The target is an integrase SAM-like N-terminal domain-containing protein from Lentilactobacillus. Its binding site is mostly helical, with a short loop between two of the helices, and the binder is an antibody Fv.

Target sequence: MDPINEPATIQRAKQFLKDYRQWQLRKHSFSKWLNQPDTEMPQTAKQADFECQLRLRTLAAMREIDQPTALLADLLTDRYIHHLTIPQTVADLSTKYHQGYLAERTVNRYQNRALLIFAYACPRILLVK

Starting Fv: VH: QVQLVQSGAEVKKPGASVKVSCKASGYTLDDPHMHWVRQAPGQGLEWMGYIILLDGKIKYHQNFKDRVTMTRDTSISTAYMELSRLRSDDTAVYYCARDPDYSGGNRGMGYWGQGTTVTVSS VL: DIVMSQSPSSLSASVGDRVTITCKSSQSLYESEDEKNYLAWYQQKPGKSPKLLIYWASKLESGVPDRFSGSGSGTDFTLTISSLQPEDFATYYCQQSYDDYTFGQGTKLEIK

Computed backbone of the complex, before any changes:
């Protein structure tokens, strides 16, 4: 049994979450069409919505595991869904989880761990061997 | 085109509260940061905080966190800012503003409401 | 909080002049993972809402004339107007979005 290539898995998960913005943009380009209730959504808009939801639901699943994993899911949400900077993410997580001051390098290490857990939790195959 | 339309001018007494609305029209993304910025007469711009319309996440500037509440109603594409325990130095024009690029809330504020004048006088 | 200092606080110039406005932050605005400086420039005319000109220090917002440009990195930033037009007389603000969203105090650009 080949061990998981963690650096490659982390990088694949990172790119997968970065792609949220492109799917969100595609979904938005159909927003005028989506406000017309008697019109069926085109397949490309349905795909874009699915891709957004796949990422959001994986993060939600992580939040339901335990408090440490919920923090990691919130970290990924801040960075890749809300596009917060690392200092903004530090401030958010420190307040929400009563962690005192989280150093930026600690958030960077947590980000890699969060991406790995995301790859395990995601229905899309993100693990690299 | 995104357009932000704010509620009308308000005159308040010290100690009261004011709630300003900001309705977004046109096509918008799920998760824009809606910022609130104020400007006292003859003064510069002062950031108050934001709300993310997707999930209601908020961030308040430390100077306002005890008096401001930001909310949204996504069914009508509207954000709200309520400032309580008003003082005379809260007299200002209050703006809503949002990020024009769908890359997130740290790019800049490309769409601005017309402003809501709030006057606090005894 | 990150403090934003603009210079000068006011400036008189003539149509056709080249104008520079500087902005200094108390901390670096560069985020290495994103490879961006989180600095924006705005124009505001009396009685009007601000208008975004420049984002990420140097990127021109859509619809803004190319006589406007931004430069700088880290803590030192410059807005340049290469040839002033009558409609450019306004107040200009820099703003950081690295931590909070604080503005500089503004630079009023007046006709000479």
């Amino acid at each position: 049994m080949d061990p998981i290539n963690e650096p490659a898995t982390i990088q694949r998960a990172k790119q997968f979450l970065k792609d949220y913005r492109q799917w969100q943009l595609r979904k938005h380009s159909f927003s005028k069409w989506l406000n017309q209730p008697d019109t069926e959504m085109p397949q490309t808009a349905k795909q874009a919505d699915f891709e957004c939801q796949l990422r959001l639901r994986t993060l939600a699943a992580m939040r339901e595991i335990d408090q440490p994993t919920a923090l990691l899911a919130d970290l990924l949400t801040d960075r890749y869904i809300h596009h917060l900077t690392i200092p903004q993410t530090v401030a958010d997580l420190s307040t929400k989880y009563h962690q005192g001051y989280l150093a930026e390098r600690t958030v960077n290490r947590y980000q890699n761990r969060a991406l790995l857990i995301f790859a395990y939790a995601c229905p899309r195959i993100l693990l690299v061997k | 085109q995104v357009q932000l339309v704010q509620s009308g001018a308000e005159v308040k007494k010290p100690g009261a509260s004011v709630k300003v609305s900001c309705k977004a029209s046109g096509y918008t993304l799920d998760d824009p940061h809606m910022h609130w910025v104020r400007q006292a007469p003859g003064q510069g711009l002062e950031w108050m905080g934001y709300i993310i319309l997707l999930d209601g996440k908020i961030k308040y500037h430390q100077n306002f966190k005890d008096r401001v509440t930001m909310t949204r109603d996504t069914s009508i594409s509207t954000a709200y800012m309520e400032l309580s325990r008003l003082r005379s130095d809260d007299t200002a024009v209050y703006y809503c503003a949002r990020d024009p690029d769908y890359s997130g809330g740290n790019r800049g504020m490309g769409y601005w409401g017309q402003g809501t004048t709030v006057t606090v006088s005894s | 909080d990150i403090v934003m200092s603009q210079s000068p606080s006011s400036l008189s110039a003539s149509v056709g002049d080249r104008v520079t406005i500087t902005c200094k932050s108390s901390q670096s605005l560069y985020e290495s993972e994103d490879e961006k400086n989180y600095l924006a420039w705005y124009q505001q005319k009396p009685g009007k809402s601000p208008k975004l000109l420049i984002y990420w220090a140097s990127k021109l917002e859509s619809g803004v004339p190319d006589r406007f440009s931004g430069s700088g990195s880290g803590t030192d930033f410059t807005l340049t107007i290469s040839s002033l037009q009558p409609e450019d007389f306004a107040t200009y603000y820099c703003q950081q979005s690295y931590d909070d969203y604080t503005f500089g105090q503004g630079t009023k650009l007046e006709i000479k």

Binder residues carry H: for the heavy chain or L: for the light chain, numbered sequentially along each, while target residues have no prefix. All structures and binding effects here come from computation, with nothing measured.

At the start, CDR-H2 gathers around target H82, CDR-H3 reaches R21, acidic CDR-L1 residues pair with R79, and CDR-L3 lies along T85, P87 and Q88. Each design is compared with the parent sequence, the best one so far.

## Design 1: H:Y102D

Following H:Y102D, the complex is predicted to show unchanged binding. In CDR-H3, the tyrosine lies against L25 and H28 and makes a backbone hydrogen bond to R21, whereas aspartate only grazes L25. New hydrogen bonds from the H:D30 backbone to Q24 and from L:E33 to Y80 may offset the loss. The replacement is not kept.

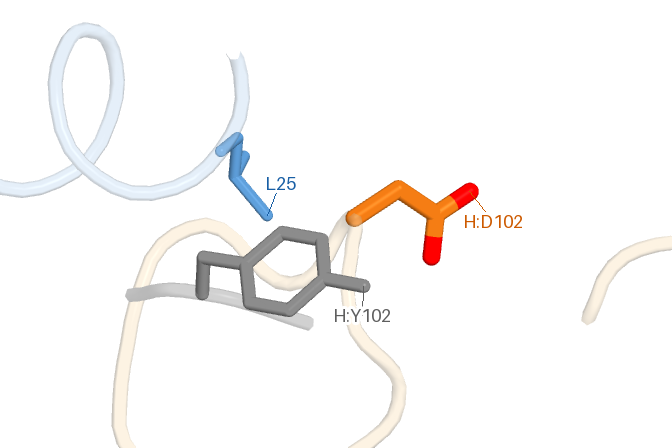
H:Y102D near L25, with the old binder overlaid on the new pose, the old side chain gray, the new one orange and the target blue. These views use one predicted model apiece and draw its polar contacts as dashes; the discussion ignores those that don't recur across predictions.

## Design 2: H:G104N

Binding-wise, the H:G104N variant is modelled as unchanged. This CDR-H3 glycine brushes H82 and H83, and asparagine brushes R21 and H83. The added amide finds no steady hydrogen-bond partner on the target, and glycine stays.

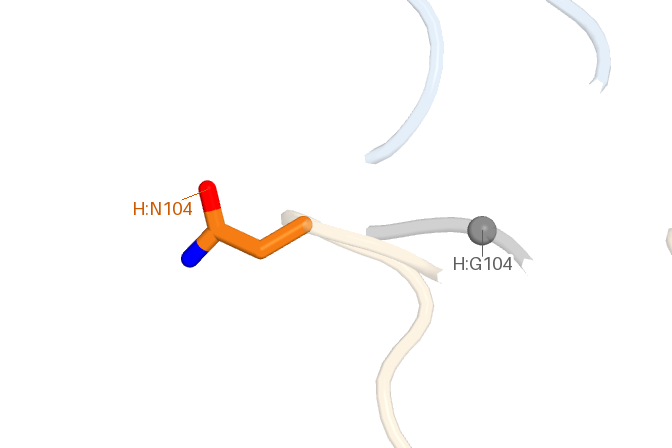
H:G104N in overlay, with no target residue near enough to draw.

## Design 3: H:Y27K

One would expect the H:Y27K variant to bind about as tightly as the parent sequence. The CDR-H1 tyrosine rests on S31 and N35, while lysine just reaches S31, and L:E33 gains a hydrogen bond to Y80. The ring seems dispensable, but the replacement brings no advantage and is dropped.

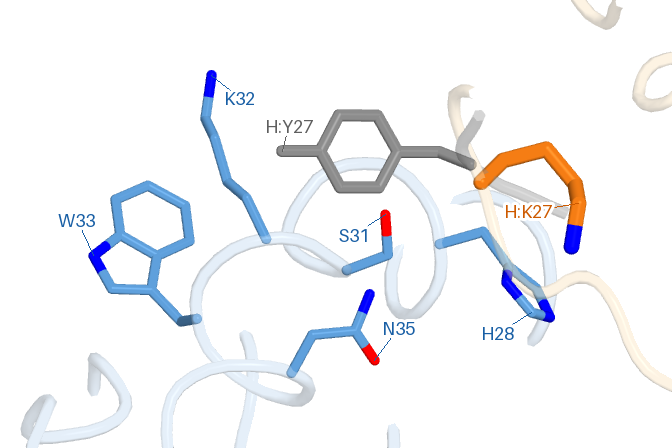
H:Y27K beside H28, S31 and N35.

## Design 4: H:K57Y

All told, the H:K57Y variant is predicted to bind far more weakly. The CDR-H2 lysine forms salt bridges with D78 and D92 and leans on H82. With tyrosine, the binder cannot be placed reliably, so there are no new contacts to read. A bulky, neutral ring may fit poorly where a flexible cation sat between two acids. Lysine stays.

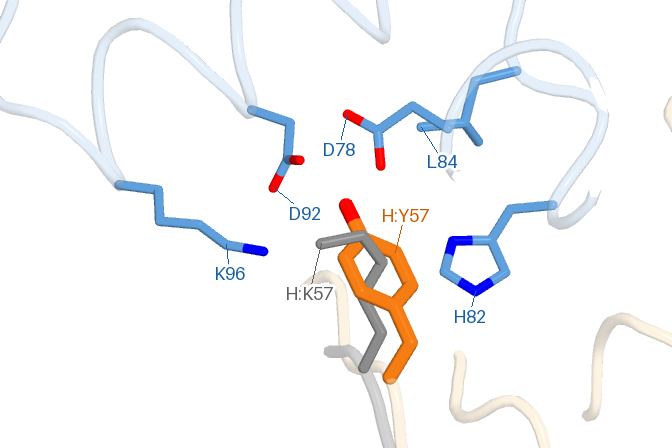
H:K57Y among D78, H82, L84 and D92.

## Design 5: H:H33N, H:I52S, H:K57F

Following H:H33N, H:I52S and H:K57F, the complex shows greatly impaired computed binding. All three original side chains press against H82, and the variant has no dependable docked arrangement. Disrupting that cluster along with the lysine's salt bridges is a plausible cause, though no single replacement can be blamed. All are discarded.

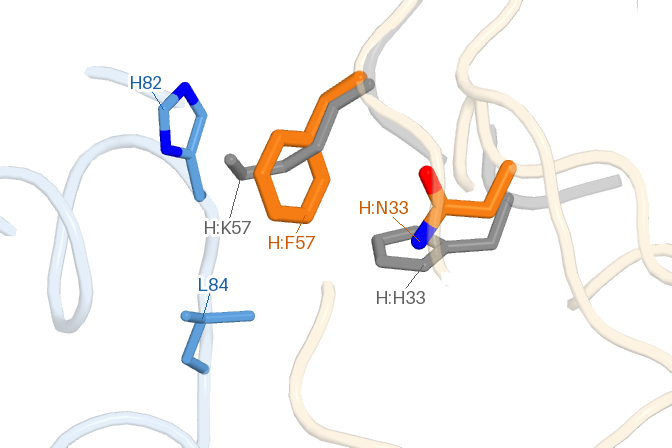
H:K57F and H:H33N in overlay, near H82 and L84.

## Design 6: H:D30N, H:I52R, L:S97F

Binding-wise, the variant with H:D30N, H:I52R and L:S97F is predicted to be unchanged. H:N30 loses the salt bridge to K27, and H:R52 trades packing against H82 for a glancing contact with D92. H:D55 and H:K57 also let go of H82. L:F97 keeps the backbone hydrogen bond to Q88, and new L:E33 contacts with K14 and Y80 may compensate for the losses. The parent sequence stands.

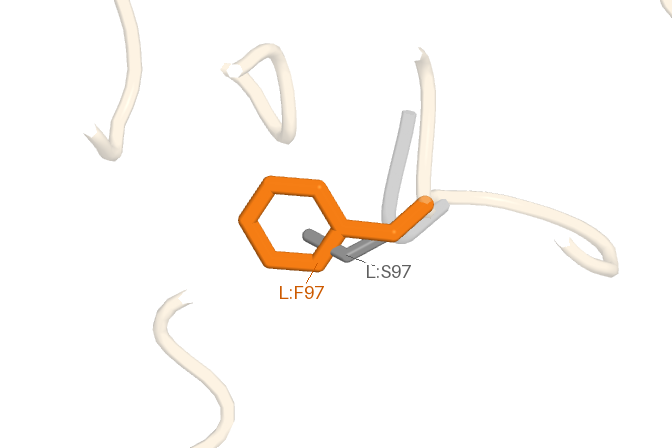
L:S97F, with no target residue in drawing range.

## Design 7: H:Y27G, H:L29M, H:D31T

One would expect the variant with H:Y27G, H:L29M and H:D31T to bind about as tightly as the parent sequence. Glycine gives up packing against S31 and N35, threonine loses faint contacts with Y20 and Q24, and H:29 engages the target in neither form. L:E33 again bonds to Y80. These CDR-H1 side chains appear to contribute little in this pose, and nothing is carried forward.

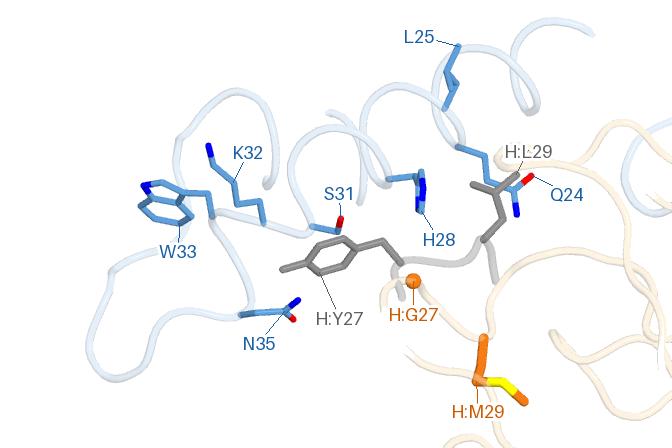
H:Y27G and H:L29M near Q24, H28, S31 and N35.

## Design 8: L:D99S

All told, the L:D99S variant is predicted to bind more strongly. The CDR-L3 aspartate makes a backbone hydrogen bond to Q88, which serine only skims, and L:E31 now sits near the like-charged E104. These contacts do not explain the gain. This design becomes the parent sequence, with some contacts shifted in its model.

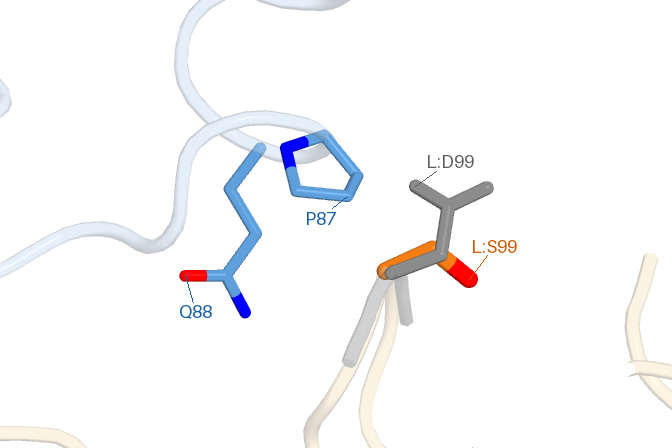
L:D99S beside P87 and Q88.

## Design 9: H:D30W, H:H33T, L:S99E

Following H:D30W, H:H33T and L:S99E, modelled binding is unchanged. Tryptophan swaps a backbone hydrogen bond to Q24 for packing against H28, while H:Y102 comes away from both, so one ring may simply stand in for another. H:T33 loses light contacts with H82 and L84. L:E99 grazes Q88, as serine does, and also P87. The set is not kept.

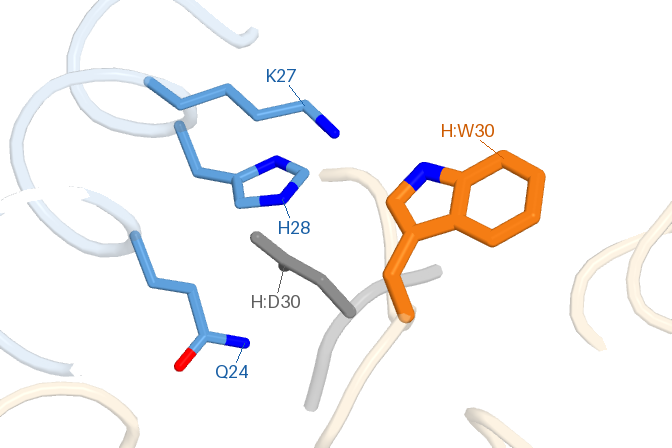
H:D30W near Q24, K27 and H28.

## Design 10: L:S97R

Binding-wise, the L:S97R variant is computed to be unchanged. Both residues bond to Q88 through the backbone, which probably explains the tolerance for such different side chains. Elsewhere, H:H33 settles against H82 and H:Y102 leaves L25. Serine stays.

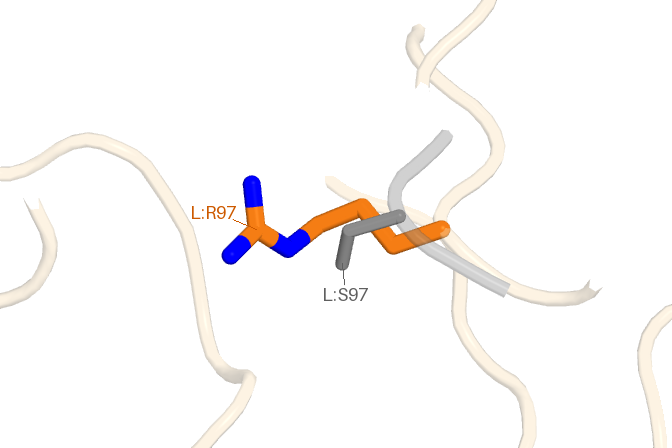
L:S97R, with no target residue close enough to show.

## Design 11: H:I52N, L:Y38N, L:Y101S

One would expect the variant with H:I52N, L:Y38N and L:Y101S to bind far more weakly than the parent sequence. Beforehand, H:I52 rests on H82, L:Y38 lies against T85 and L:Y101 hydrogen-bonds to Q88. Afterwards, no trustworthy pose emerges. Small polar side chains may fail to fill these spaces around the target loop, but their separate effects are unknown. All are dropped.

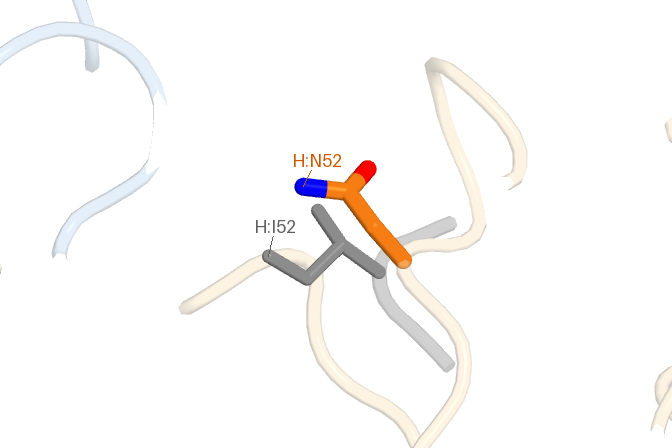
H:I52N in overlay, with no target residue near enough to draw.

## Design 12: H:K57F, H:G104A, L:Y101W

All told, the variant with H:K57F, H:G104A and L:Y101W is predicted to bind more weakly. Phenylalanine contacts H82, L84 and D92 but cannot keep the salt bridge to D92. Tryptophan lies against Q88 without tyrosine's hydrogen bond, and alanine loses a faint contact with R21. H:Y102 and L:E31 also lose packing, although L:E33 gains a salt bridge to R79. Exchanging polar bonds for bulk may be the collective cost, and the parent sequence stands.

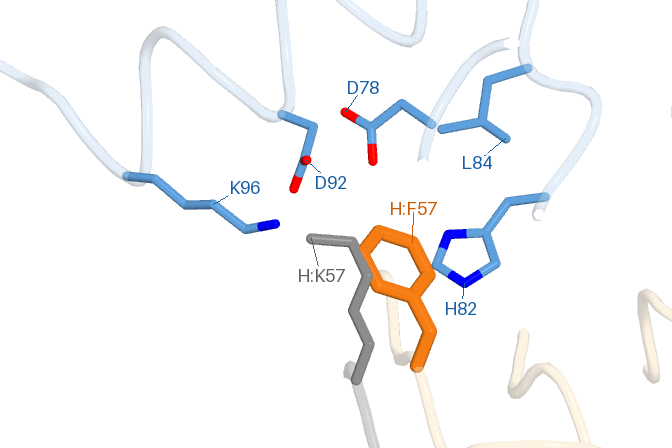
H:K57F among D78, H82, L84 and D92.

## Design 13: H:Y102T, L:S97N, L:S99R

Following H:Y102T, L:S97N and L:S99R, the complex shows improved predicted binding. Where serine only skims Q88, L:R99 lies along P87 and forms a salt bridge with E104, and L:E31 no longer crowds that acid. L:N97 preserves the backbone bond to Q88. H:T102 gives up packing against Q24, L25 and H28 for light contact with R21 and L25.

Meanwhile, H:D31 pairs with R21, H:H33 bonds to the H82 backbone and H:N106 settles against H83. The better charge match at E104 is an appealing explanation, but the arginine is not tested alone. All three replacements enter the parent sequence.

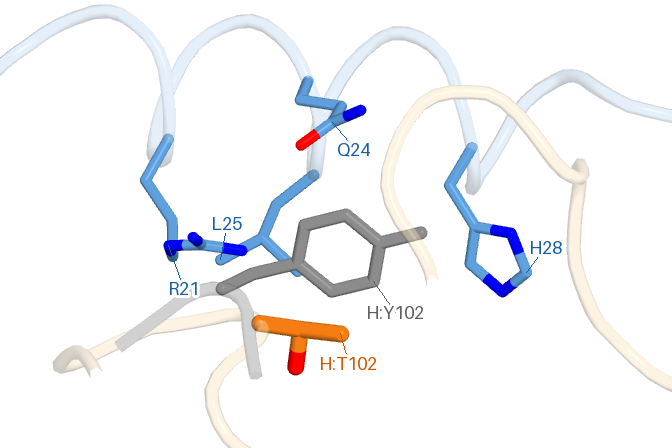
H:Y102T near R21, Q24, L25 and H28.

## Design 14: H:D31E

Binding-wise, the H:D31E variant is modelled as unchanged. The longer acid keeps the salt bridge to R21 but loses packing against Q24, suggesting that either length can serve this charge pair. Aspartate stays.

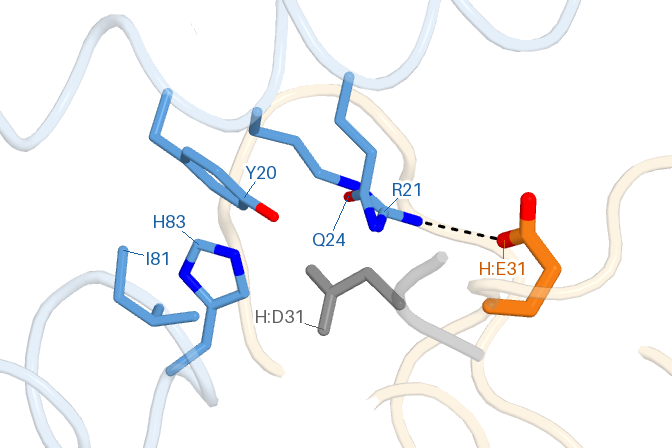
H:D31E near Y20, R21 and Q24.

## Design 15: H:R107A

One would expect the H:R107A variant to bind more tightly than the parent sequence. Neither residue at this CDR-H3 position holds a steady target contact, and the only gain is H:Y27 resting on S31, so the contacts explain little. The arginine lies near R21 in the starting model, and removing it may ease longer-range repulsion or let the loop relax. Alanine is carried forward.

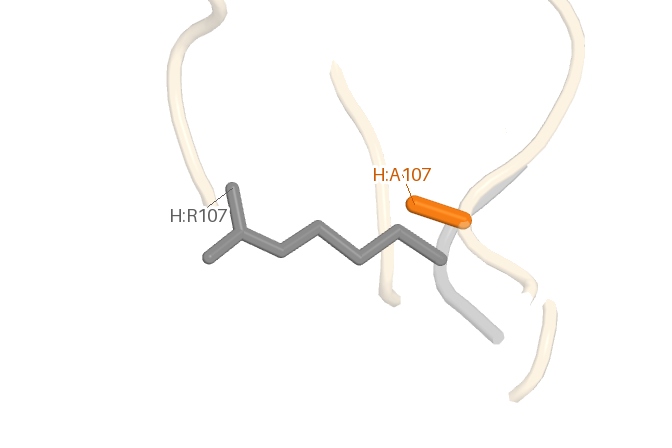
H:R107A, with no target residue in drawing range.

## Design 16: L:E33D

All told, the L:E33D variant is predicted to bind no differently. The shorter CDR-L1 acid retains the salt bridge to K14 and the hydrogen bond to Q111. It exchanges packing against I86 for a salt bridge to R79, apparently an even trade, and is not kept.

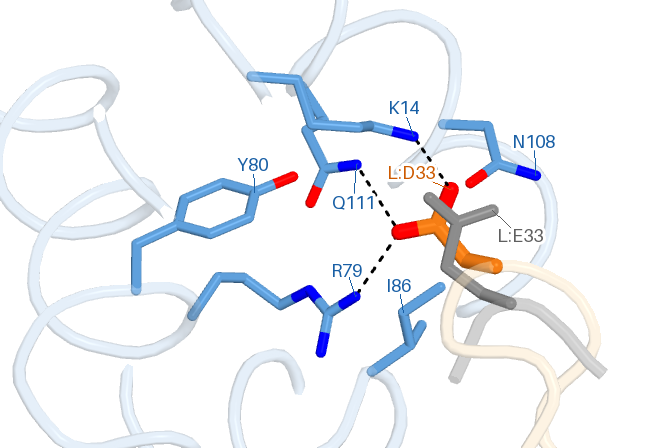
L:E33D among K14, R79, I86 and Q111.

## Design 17: H:K57H

Following H:K57H, the complex shows unchanged computed binding. Histidine sits against H82 and D92 without lysine's salt bridges to D78 and D92, and H:L29 loses contact with L25. Those bridges therefore seem dispensable in this background. A smaller, polar ring may fit better than tyrosine or phenylalanine, although those are tested in earlier parent sequences. Lysine stays.

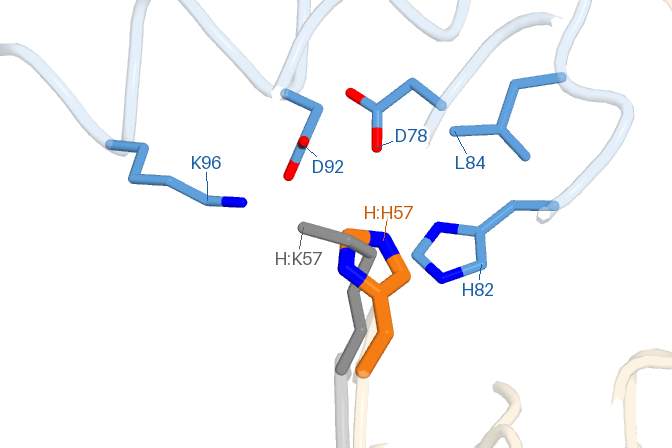
H:K57H among D78, H82, L84 and D92.

## The resulting sequence

The best overall is design 15, predicted to bind far more strongly than the starting Fv. It differs from the start by H:Y102T, H:R107A, L:S97N and L:D99R, and its interface is modelled with confidence.

Final Fv: VH: QVQLVQSGAEVKKPGASVKVSCKASGYTLDDPHMHWVRQAPGQGLEWMGYIILLDGKIKYHQNFKDRVTMTRDTSISTAYMELSRLRSDDTAVYYCARDPDTSGGNAGMGYWGQGTTVTVSS VL: DIVMSQSPSSLSASVGDRVTITCKSSQSLYESEDEKNYLAWYQQKPGKSPKLLIYWASKLESGVPDRFSGSGSGTDFTLTISSLQPEDFATYYCQQNYRDYTFGQGTKLEIK

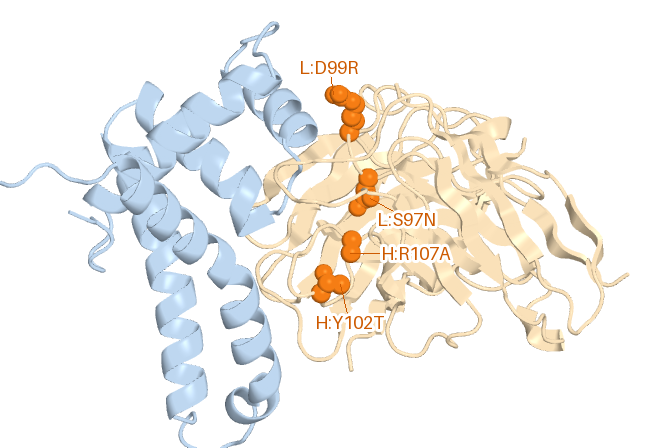
The whole final complex, with the target pale blue, the binder pale orange and side chains that differ from the start as orange spheres.

## What the target wants

The predictions favor a binder that surrounds the stretch from H82 to Q88. In the heavy chain, H:I52, H:D55 and H:K57 meet H82, H:H33 covers L84, and H:N106 bonds to H83 and Q88. H:57 suits lysine, which pairs with D78 and D92, and tolerates histidine. In the light chain, tyrosines L:Y38 and L:Y98 cover T85, and L:Y101 supplies a hydrogen bond to Q88.

Around this core, the favored design matches charges: acids at H:31 and H:99 face R21, and those at L:33 and L:34 face K14 and R79. At L:99, serine outperforms aspartate, and arginine reaches E104 in the best combination, though glutamate is tolerated in another. Alanine is favored over arginine at H:107. H:27 and H:102 are permissive, as is L:97, which bonds through its backbone.

The predictions argue against tyrosine at H:57, and probably phenylalanine, which appears only in combinations. They also disfavor replacing several of the side chains around H82, T85 and Q88 at once with small polar ones.